# A nanobody against a Sphingomonadaceae DUF5818 domain-containing protein

The nanobody covers a surface of this DUF5818 domain-containing protein made mostly of strands, where aromatic and aliphatic side chains lie beside acidic ones. All structures and binding effects described here are inferred by computation, not observed.

Target sequence: MTENKSALPSPCEAVGTLIFKDHCYALRSDDGAEMWLELDRVPTHLIDHAVRVEGALYSQKLICVDRIGPVN

Starting nanobody: QVQLVESGGGLVQAGGSLRLSCAASGFTVGSYLMAWYRQAPGKEREWVAAIFGRRGTTRYADSVKGRFTISRDNAKNTVYLQMNSLKPEDTAVYYCNVNLSPSSPGEDNYWGQGTQVTVSA

Folding the sequences together gives this model.
Amino acid sequence: MTENKSALPSPCEAVGTLIFKDHCYALRSDDGAEMWLELDRVPTHLIDHAVRVEGALYSQKLICVDRIGPVN
Amino acid sequence: QVQLVESGGGLVQAGGSLRLSCAASGFTVGSYLMAWYRQAPGKEREWVAAIFGRRGTTRYADSVKGRFTISRDNAKNTVYLQMNSLKPEDTAVYYCNVNLSPSSPGEDNYWGQGTQVTVSA
């Protein structure tokens, strides 16, 4: 039933472009793969810019974000 | 196999309330982005609300903020939309949606068949 028995939240660091898509936010990696971002606070000035994201990865498709900021 | 089944629609007078349900199978609602959309006759499908992942972070369209509440029950694998202070402009078919990946256009994006909400003046 649930997928989270073997998939305890994994610590995750990732870099990509912060994009706004379908009224939500995602991280687009250089290879074109995209992951949803669960953000409590959205850094709107970083939309379409490179960001570093730290948090927990769920189901390989969603990062529950703890910290987000510019790469530089 | 991913399936979404909406229920709870109906006819209601302006100012009234309805609660929509979306029963999901084939995936765990608490692990993905779940959303409600709506489509009125002759209009484009419009995003209404979303609920995320583990923390259950929610987002709402401006037109429904303060009136609609998205929630979920992970034990029942079900997402809800509580609609209060309904207006005739809320008349539409309401669709439940799961987006397993933000990739487009070949993303794993699934829709239910919809439930009709009609709000009379």

Numbering is sequential along each chain rather than by an antibody scheme. Substitutions are always in the binder, and each variant is compared with the baseline, the best design so far, which is initially the starting nanobody.

## G53R + G56K + S104Y

In CDR2, Gly53 grazes target Glu38 and Leu62, and Gly56 makes a backbone hydrogen bond to Glu38. CDR3's Ser104 has no steady contact. Predicted affinity decreases sharply, and no reliable pose emerges. Long side chains may not fit where the glycines bring CDR2 close to the target.

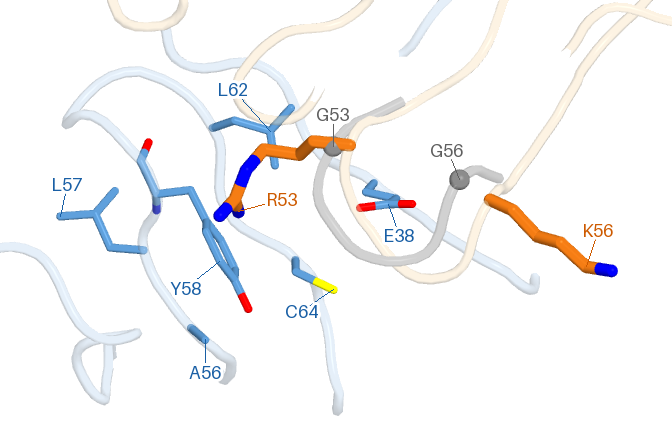
G53R and G56K overlaid on the baseline pose near target Glu38, Tyr58 and Leu62, with old side chains gray, new ones orange and target residues blue. The close-ups each come from a single predicted structure, whose polar contacts are dashed; the text follows the consensus of the predictions, so the two can differ.

## N99Y + S104D

Asn99 in CDR3 rests against target Trp36 and bonds to it through the backbone, while Ser104 lacks a lasting partner. The pair is computed to be unfavorable. The binding mode becomes uncertain, perhaps because tyrosine is too bulky beside Trp36.

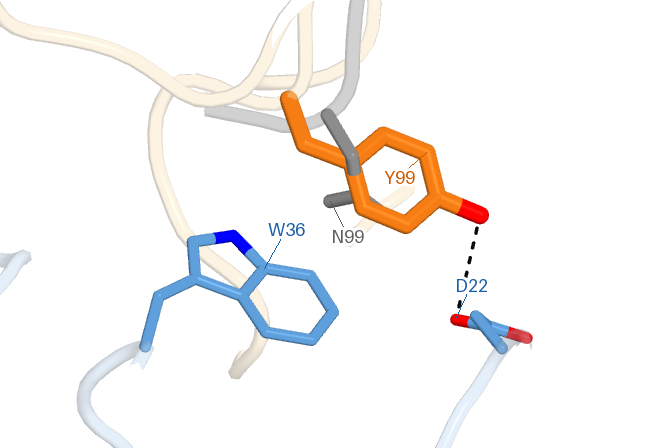
N99Y beside target Asp22 and Trp36.

## S31G + N99D

Ser31 in CDR1 brushes target Ser59 and Leu62, and Asn99 adjoins target Trp36. This variant is expected to be a weaker binder and has no dependable pose. Aspartate keeps asparagine's shape but adds a charge that nearby target Asp22 could repel.

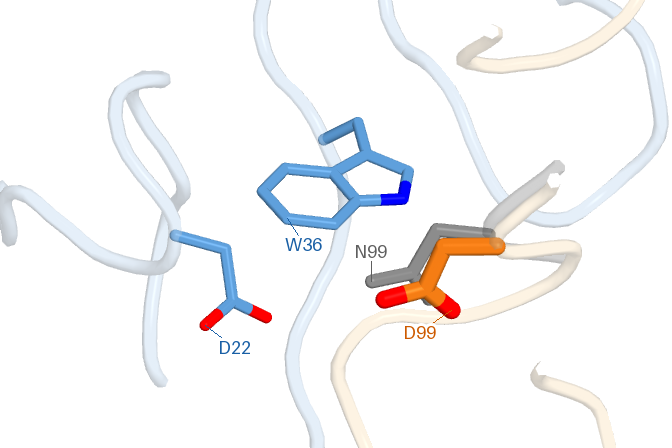
N99D with target Asp22 and Trp36.

## L33I + N99L + P102I

Leu33 in CDR1, Asn99 and Pro102 all touch target Trp36. Leu33 also meets Cys24, while Pro102 lies against Ala26, Glu34 and Met35 and makes a backbone hydrogen bond to Lys21. The variant is inferior by the score, with its placement unresolved. All three replacements are hydrophobic, so shape and proline's rigidity may matter more than greasiness.

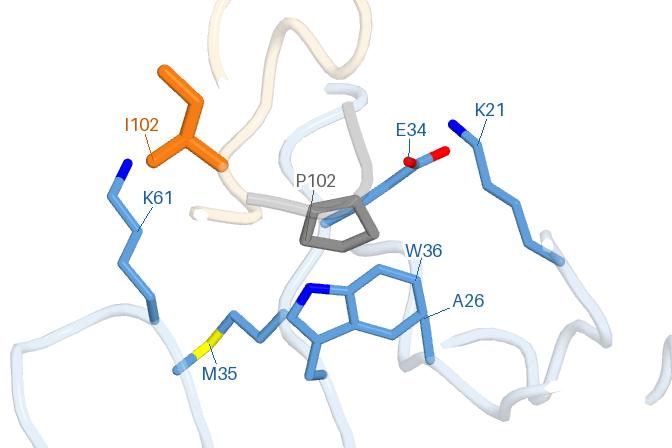
P102I overlaid on the baseline pose near target Lys21, Glu34, Met35 and Trp36.

## Y32R + G53K

Tyr32 in CDR1 leans on target Ser59, and Gly53 sits at the edge of target Glu38 and Leu62. A large decrease in predicted affinity follows. There is no trustworthy complex to inspect, but crowding at position 53 is again plausible.

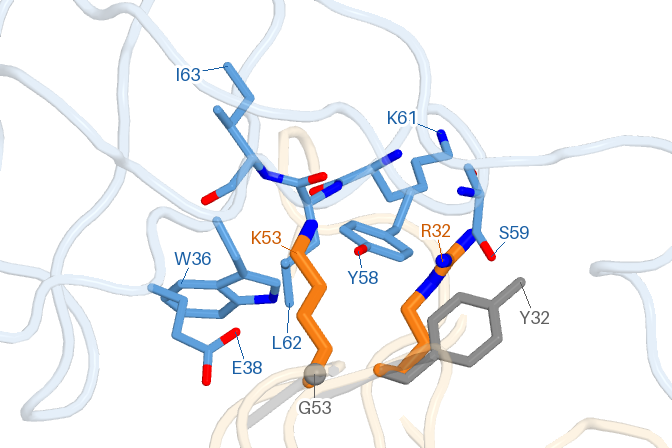
G53K and Y32R overlaid on the baseline pose near target Glu38, Ser59 and Leu62.

## L33I + N99D + S103G

Leu33 and Asn99 flank target Trp36, and Ser103 in CDR3 makes a backbone hydrogen bond to target Glu34. The combination is computed to be strongly unfavorable and cannot be placed with confidence. Altered packing, added charge and a looser CDR3 could each contribute.

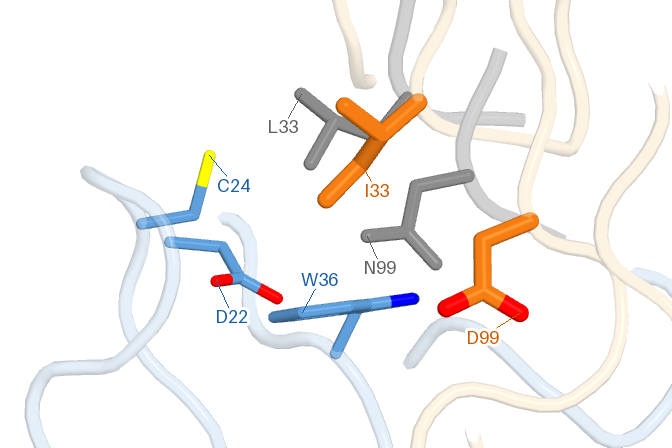
L33I and N99D beside target Asp22, Cys24 and Trp36.

## L33R + R59K + P102K

Leu33 and Pro102 provide nonpolar contact with target Trp36, while Arg59 in CDR2 hydrogen-bonds to the backbone of target His23. The variant is far inferior by the score. Its pose is uncertain, and burying two positive charges against a largely nonpolar patch is probably costly.

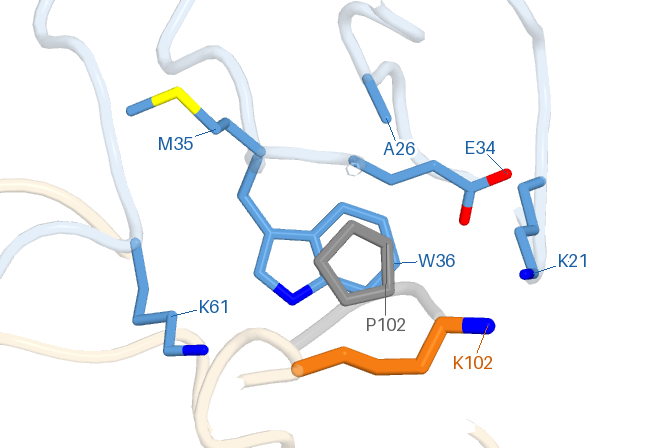
P102K overlaid on the baseline pose near target Lys21, Glu34, Met35 and Trp36.

## T28Y + S31Y

In CDR1, Thr28 has no steady contact and Ser31 only skims target Ser59 and Leu62. Predicted affinity is essentially unchanged, so the baseline stays. Tyr28 finds no regular partner, and Tyr31 reaches target Ala7 and Tyr58. This edge seems to have room for a ring, although the added contacts bring no evident benefit.

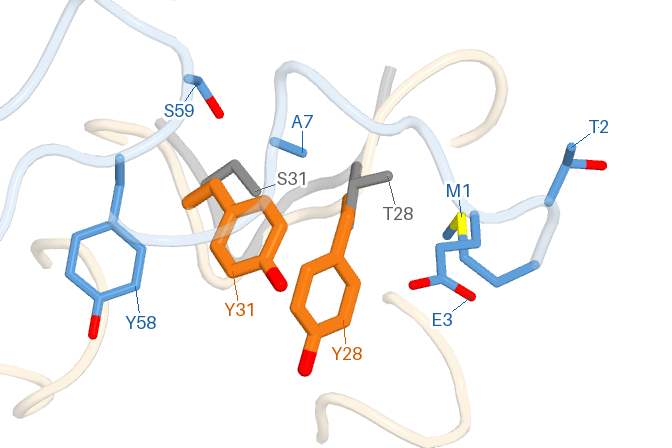
S31Y and T28Y with target Ala7, Tyr58, Ser59 and the N-terminal residues.

## S31I + Y32R

Ser31 makes slight contact with target Ser59 and Leu62, and Tyr32 rests on that same serine. The variant is superior by the score and becomes the baseline, carrying both substitutions forward.

Ile31 nestles against target Tyr58 and Leu62, whereas Arg32 hardly reaches Ser59. CDR2 adjusts too: Phe52 gains target Leu62, and Arg54 trades Tyr58 for Cys64 and a salt bridge with Asp66. Arg55 loses target Cys64, and Gly56 loses its bond to Glu38. Isoleucine's fit against two hydrophobic side chains may explain the gain, though neither substitution is tested alone. Tolerance of Arg32 here points to G53K as the likelier problem in their earlier pairing.

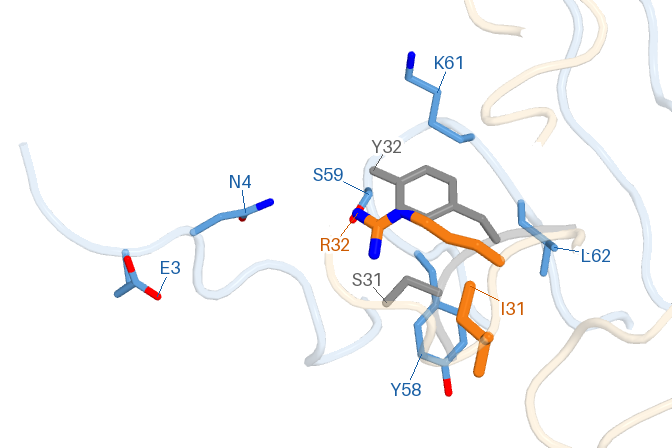
S31I and Y32R near target Tyr58, Ser59 and Leu62.

## G53I + L100V

Gly53 now lightly touches target Glu38, Leu62 and Cys64, and Leu100 in CDR3 grazes target Trp36 and Lys61. The variant is expected to be a much weaker binder, with no settled pose. Sparse contacts at a glycine need not mean there is space to fill.

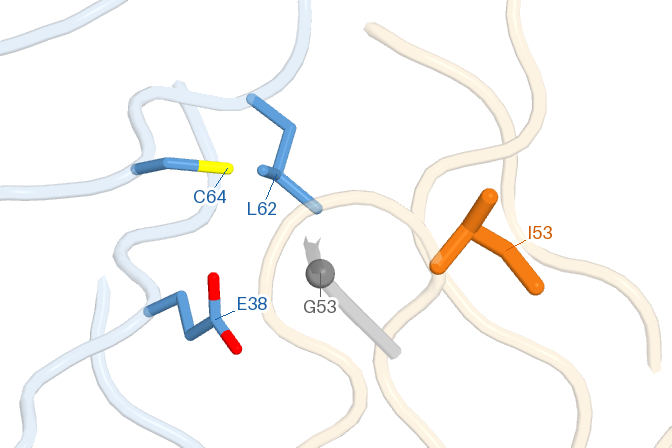
G53I overlaid on the baseline pose near target Glu38, Leu62 and Cys64.

## L33H + G53S + R59Q

Leu33 covers target Cys24 and Trp36, Gly53 borders Glu38, and Arg59 bonds to the His23 backbone. Predicted affinity decreases steeply, and the pose is unreliable. Histidine brings polarity to a nonpolar contact, glutamine shortens the reach toward His23, and even serine may be too large at position 53.

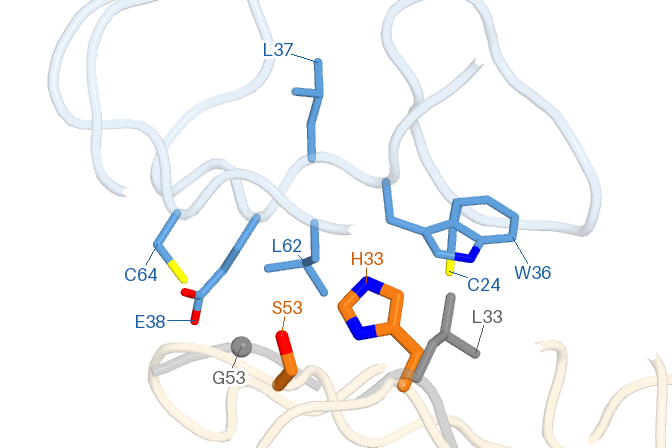
L33H and G53S overlaid on the baseline pose near target Cys24, Trp36, Glu38 and Leu62.

## L33F + S101P

Leu33 fits against target Cys24 and Trp36, and Ser101 in CDR3 touches target Lys61. Together the substitutions are computed to be highly unfavorable, leaving the binding mode unresolved. Phenylalanine may overfill the leucine site, or proline may distort CDR3.

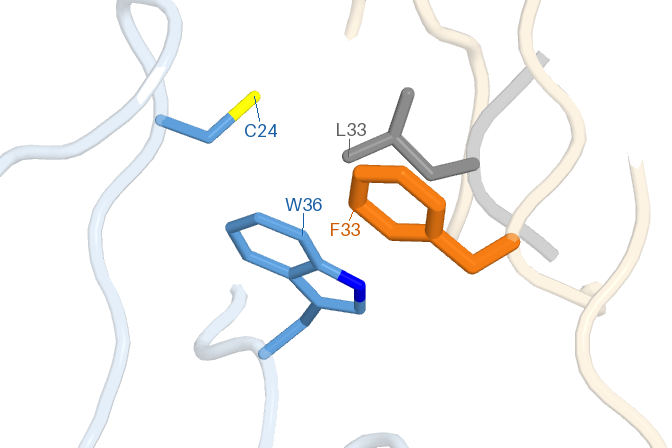
L33F beside target Cys24 and Trp36.

## R55V + N99G + L100K

Arg55 in CDR2 forms salt bridges with target Glu38 and Asp40, as well as backbone hydrogen bonds with Glu38. Asn99 bonds to target Trp36, which Leu100 just brushes along with Lys61. By the score, this variant is greatly inferior. No credible pose remains: valine cannot pair with the acids, and the CDR3 changes may add to the loss.

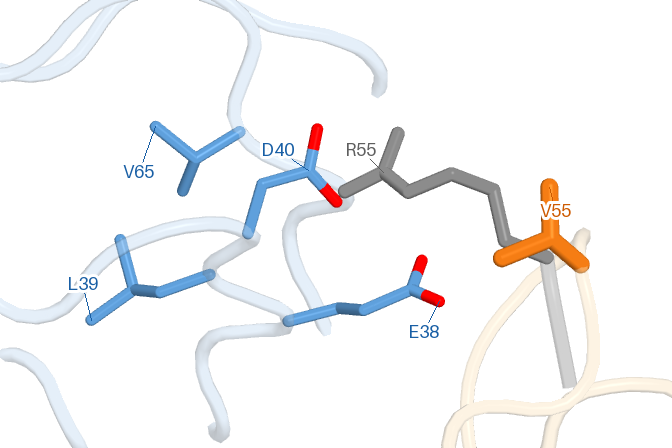
R55V overlaid on the baseline pose near target Glu38, Asp40 and Val65.

## R54M + L100A + S101N

Arg54 in CDR2 touches target Cys64, pairs with Asp66 and makes a backbone hydrogen bond to Glu38. Leu100 skims target Trp36 and Lys61, and Ser101 rests on Lys61. Predicted affinity increases greatly, and all three substitutions enter the baseline.

Met54 keeps the backbone bond and lies against target Tyr58, giving up the salt bridge. Ala100 and Asn101 retain their predecessors' contacts. Asn99 gains a hydrogen bond to target Asp22 but stops packing against Trp36, and Arg55 packs less against Asp40 while keeping that salt bridge. Methionine may suit the aromatic neighbor, and the smaller alanine may let CDR3 settle, but their contributions cannot be separated.

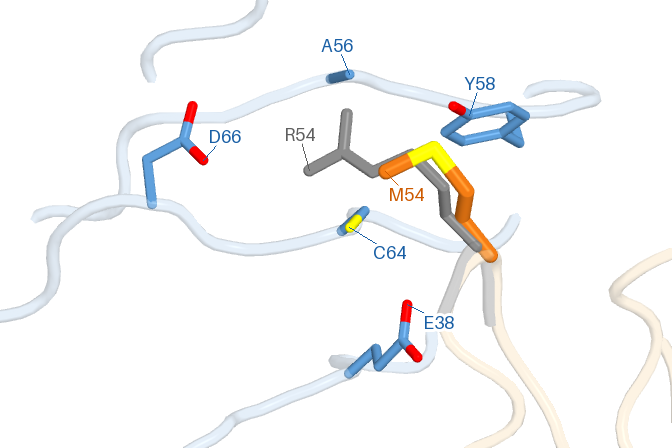
R54M with target Glu38, Tyr58, Cys64 and Asp66.

## R55K + N99S + A100G

Arg55 contacts target Glu38 and pairs with Asp40, Asn99 bonds to target Asp22 and Trp36, and Ala100 barely meets Trp36 and Lys61. A much weaker binder is expected.

Lys55 preserves the salt bridge, but Ser99 loses both hydrogen bonds. New backbone bonds from Gly100 to target Trp36 and from Ser103 to target Glu34 apparently do not compensate. The loss of asparagine's bonds and a more flexible CDR3 are plausible causes.

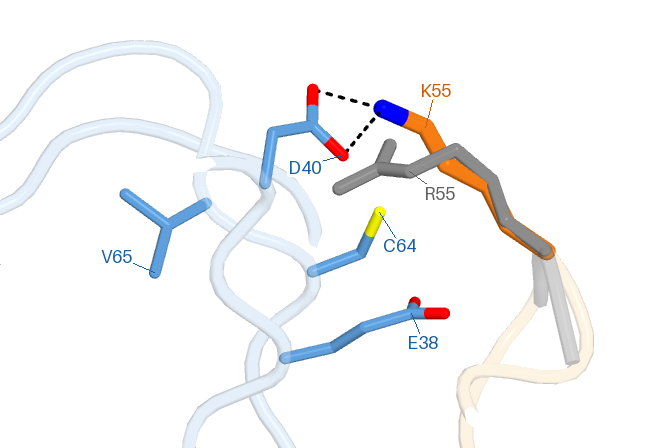
R55K near target Glu38, Asp40, Cys64 and Val65.

## R55Q + A100T

Arg55 supplies the charge opposite target Asp40, while Ala100 sits lightly by target Trp36 and Lys61. The pair is computed to be very unfavorable, and the pose is in doubt. Neutral glutamine cannot form the salt bridge, and branched threonine may hinder CDR3.

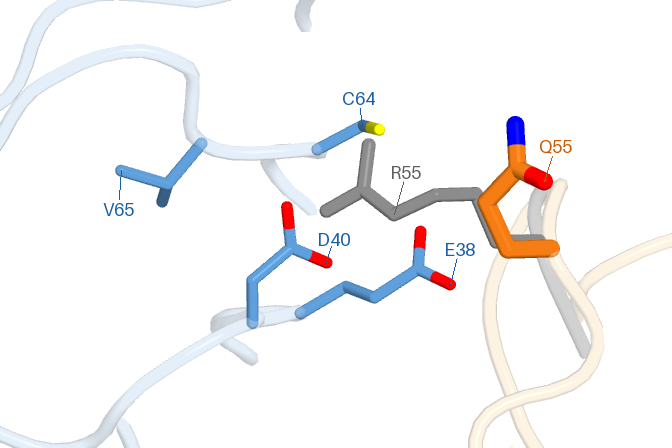
R55Q overlaid on the baseline pose near target Glu38 and Asp40.

## R55K + R59T

Arg55 engages target Glu38 and Asp40, and Arg59 bonds to the backbone of target His23. Predicted affinity decreases. Lys55 reproduces arginine's contacts, but Thr59 only brushes target His23 and Cys24. The missing hydrogen bond is the more visible explanation, though lysine may carry a cost of its own.

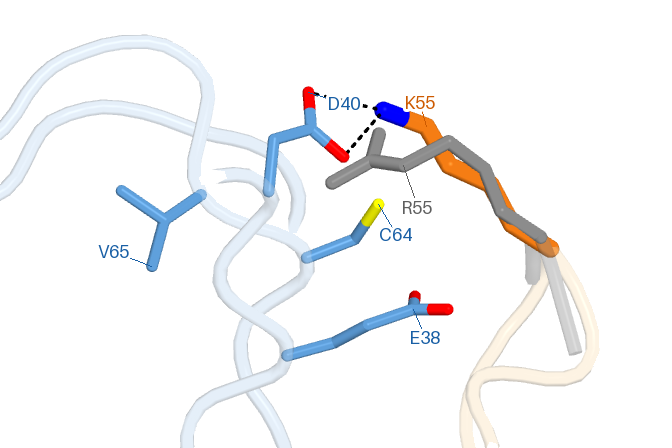
R55K with target Glu38, Asp40, Cys64 and Val65.

## The resulting design

The best design carries S31I + Y32R + R54M + L100A + S101N. It is expected to be a much stronger binder than the starting nanobody, and its interface is modelled with confidence.

Final sequence: QVQLVESGGGLVQAGGSLRLSCAASGFTVGIRLMAWYRQAPGKEREWVAAIFGMRGTTRYADSVKGRFTISRDNAKNTVYLQMNSLKPEDTAVYYCNVNANPSSPGEDNYWGQGTQVTVSA

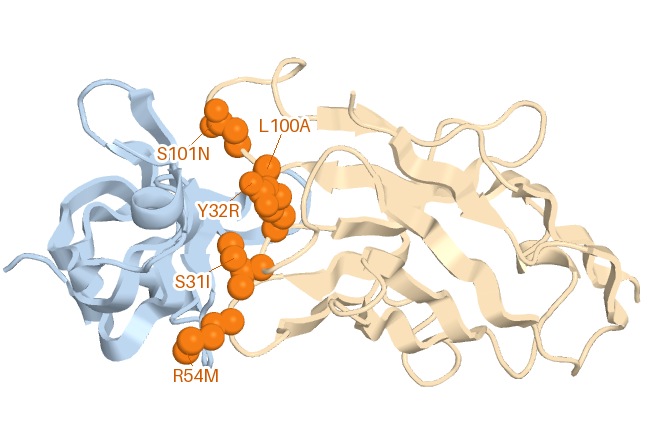
The whole final complex, with the target pale blue, the binder pale orange and side chains that differ from the start as orange spheres.

## What the predictions favor

The predictions favor well-fitted nonpolar side chains around target Trp36: leucine at binder position 33 and proline at 102. Framework Trp47 rests on target His23, and Phe52 on Cys24 and Glu38. Beside target Tyr58, the favored design has hydrophobic Ile31 and Met54.

The polar contacts favor Arg55 opposite target Asp40, Arg59 reaching the His23 backbone, and neutral Asn99 bonding to Asp22 and Trp36. Target Glu38 holds CDR2 through hydrogen bonds with Met54, Arg55 and Thr57. In CDR3, small Ala100 and polar Asn101 sit by target Lys61, and Ser103 bonds to the Glu34 backbone.

The predictions argue against any side chain at binder position 53, charged or aromatic residues at 33, loss of the positive charge at 55, and replacement of Arg59, Asn99 or Pro102. Because every variant combines substitutions, these preferences are inferred from recurring patterns rather than isolated effects.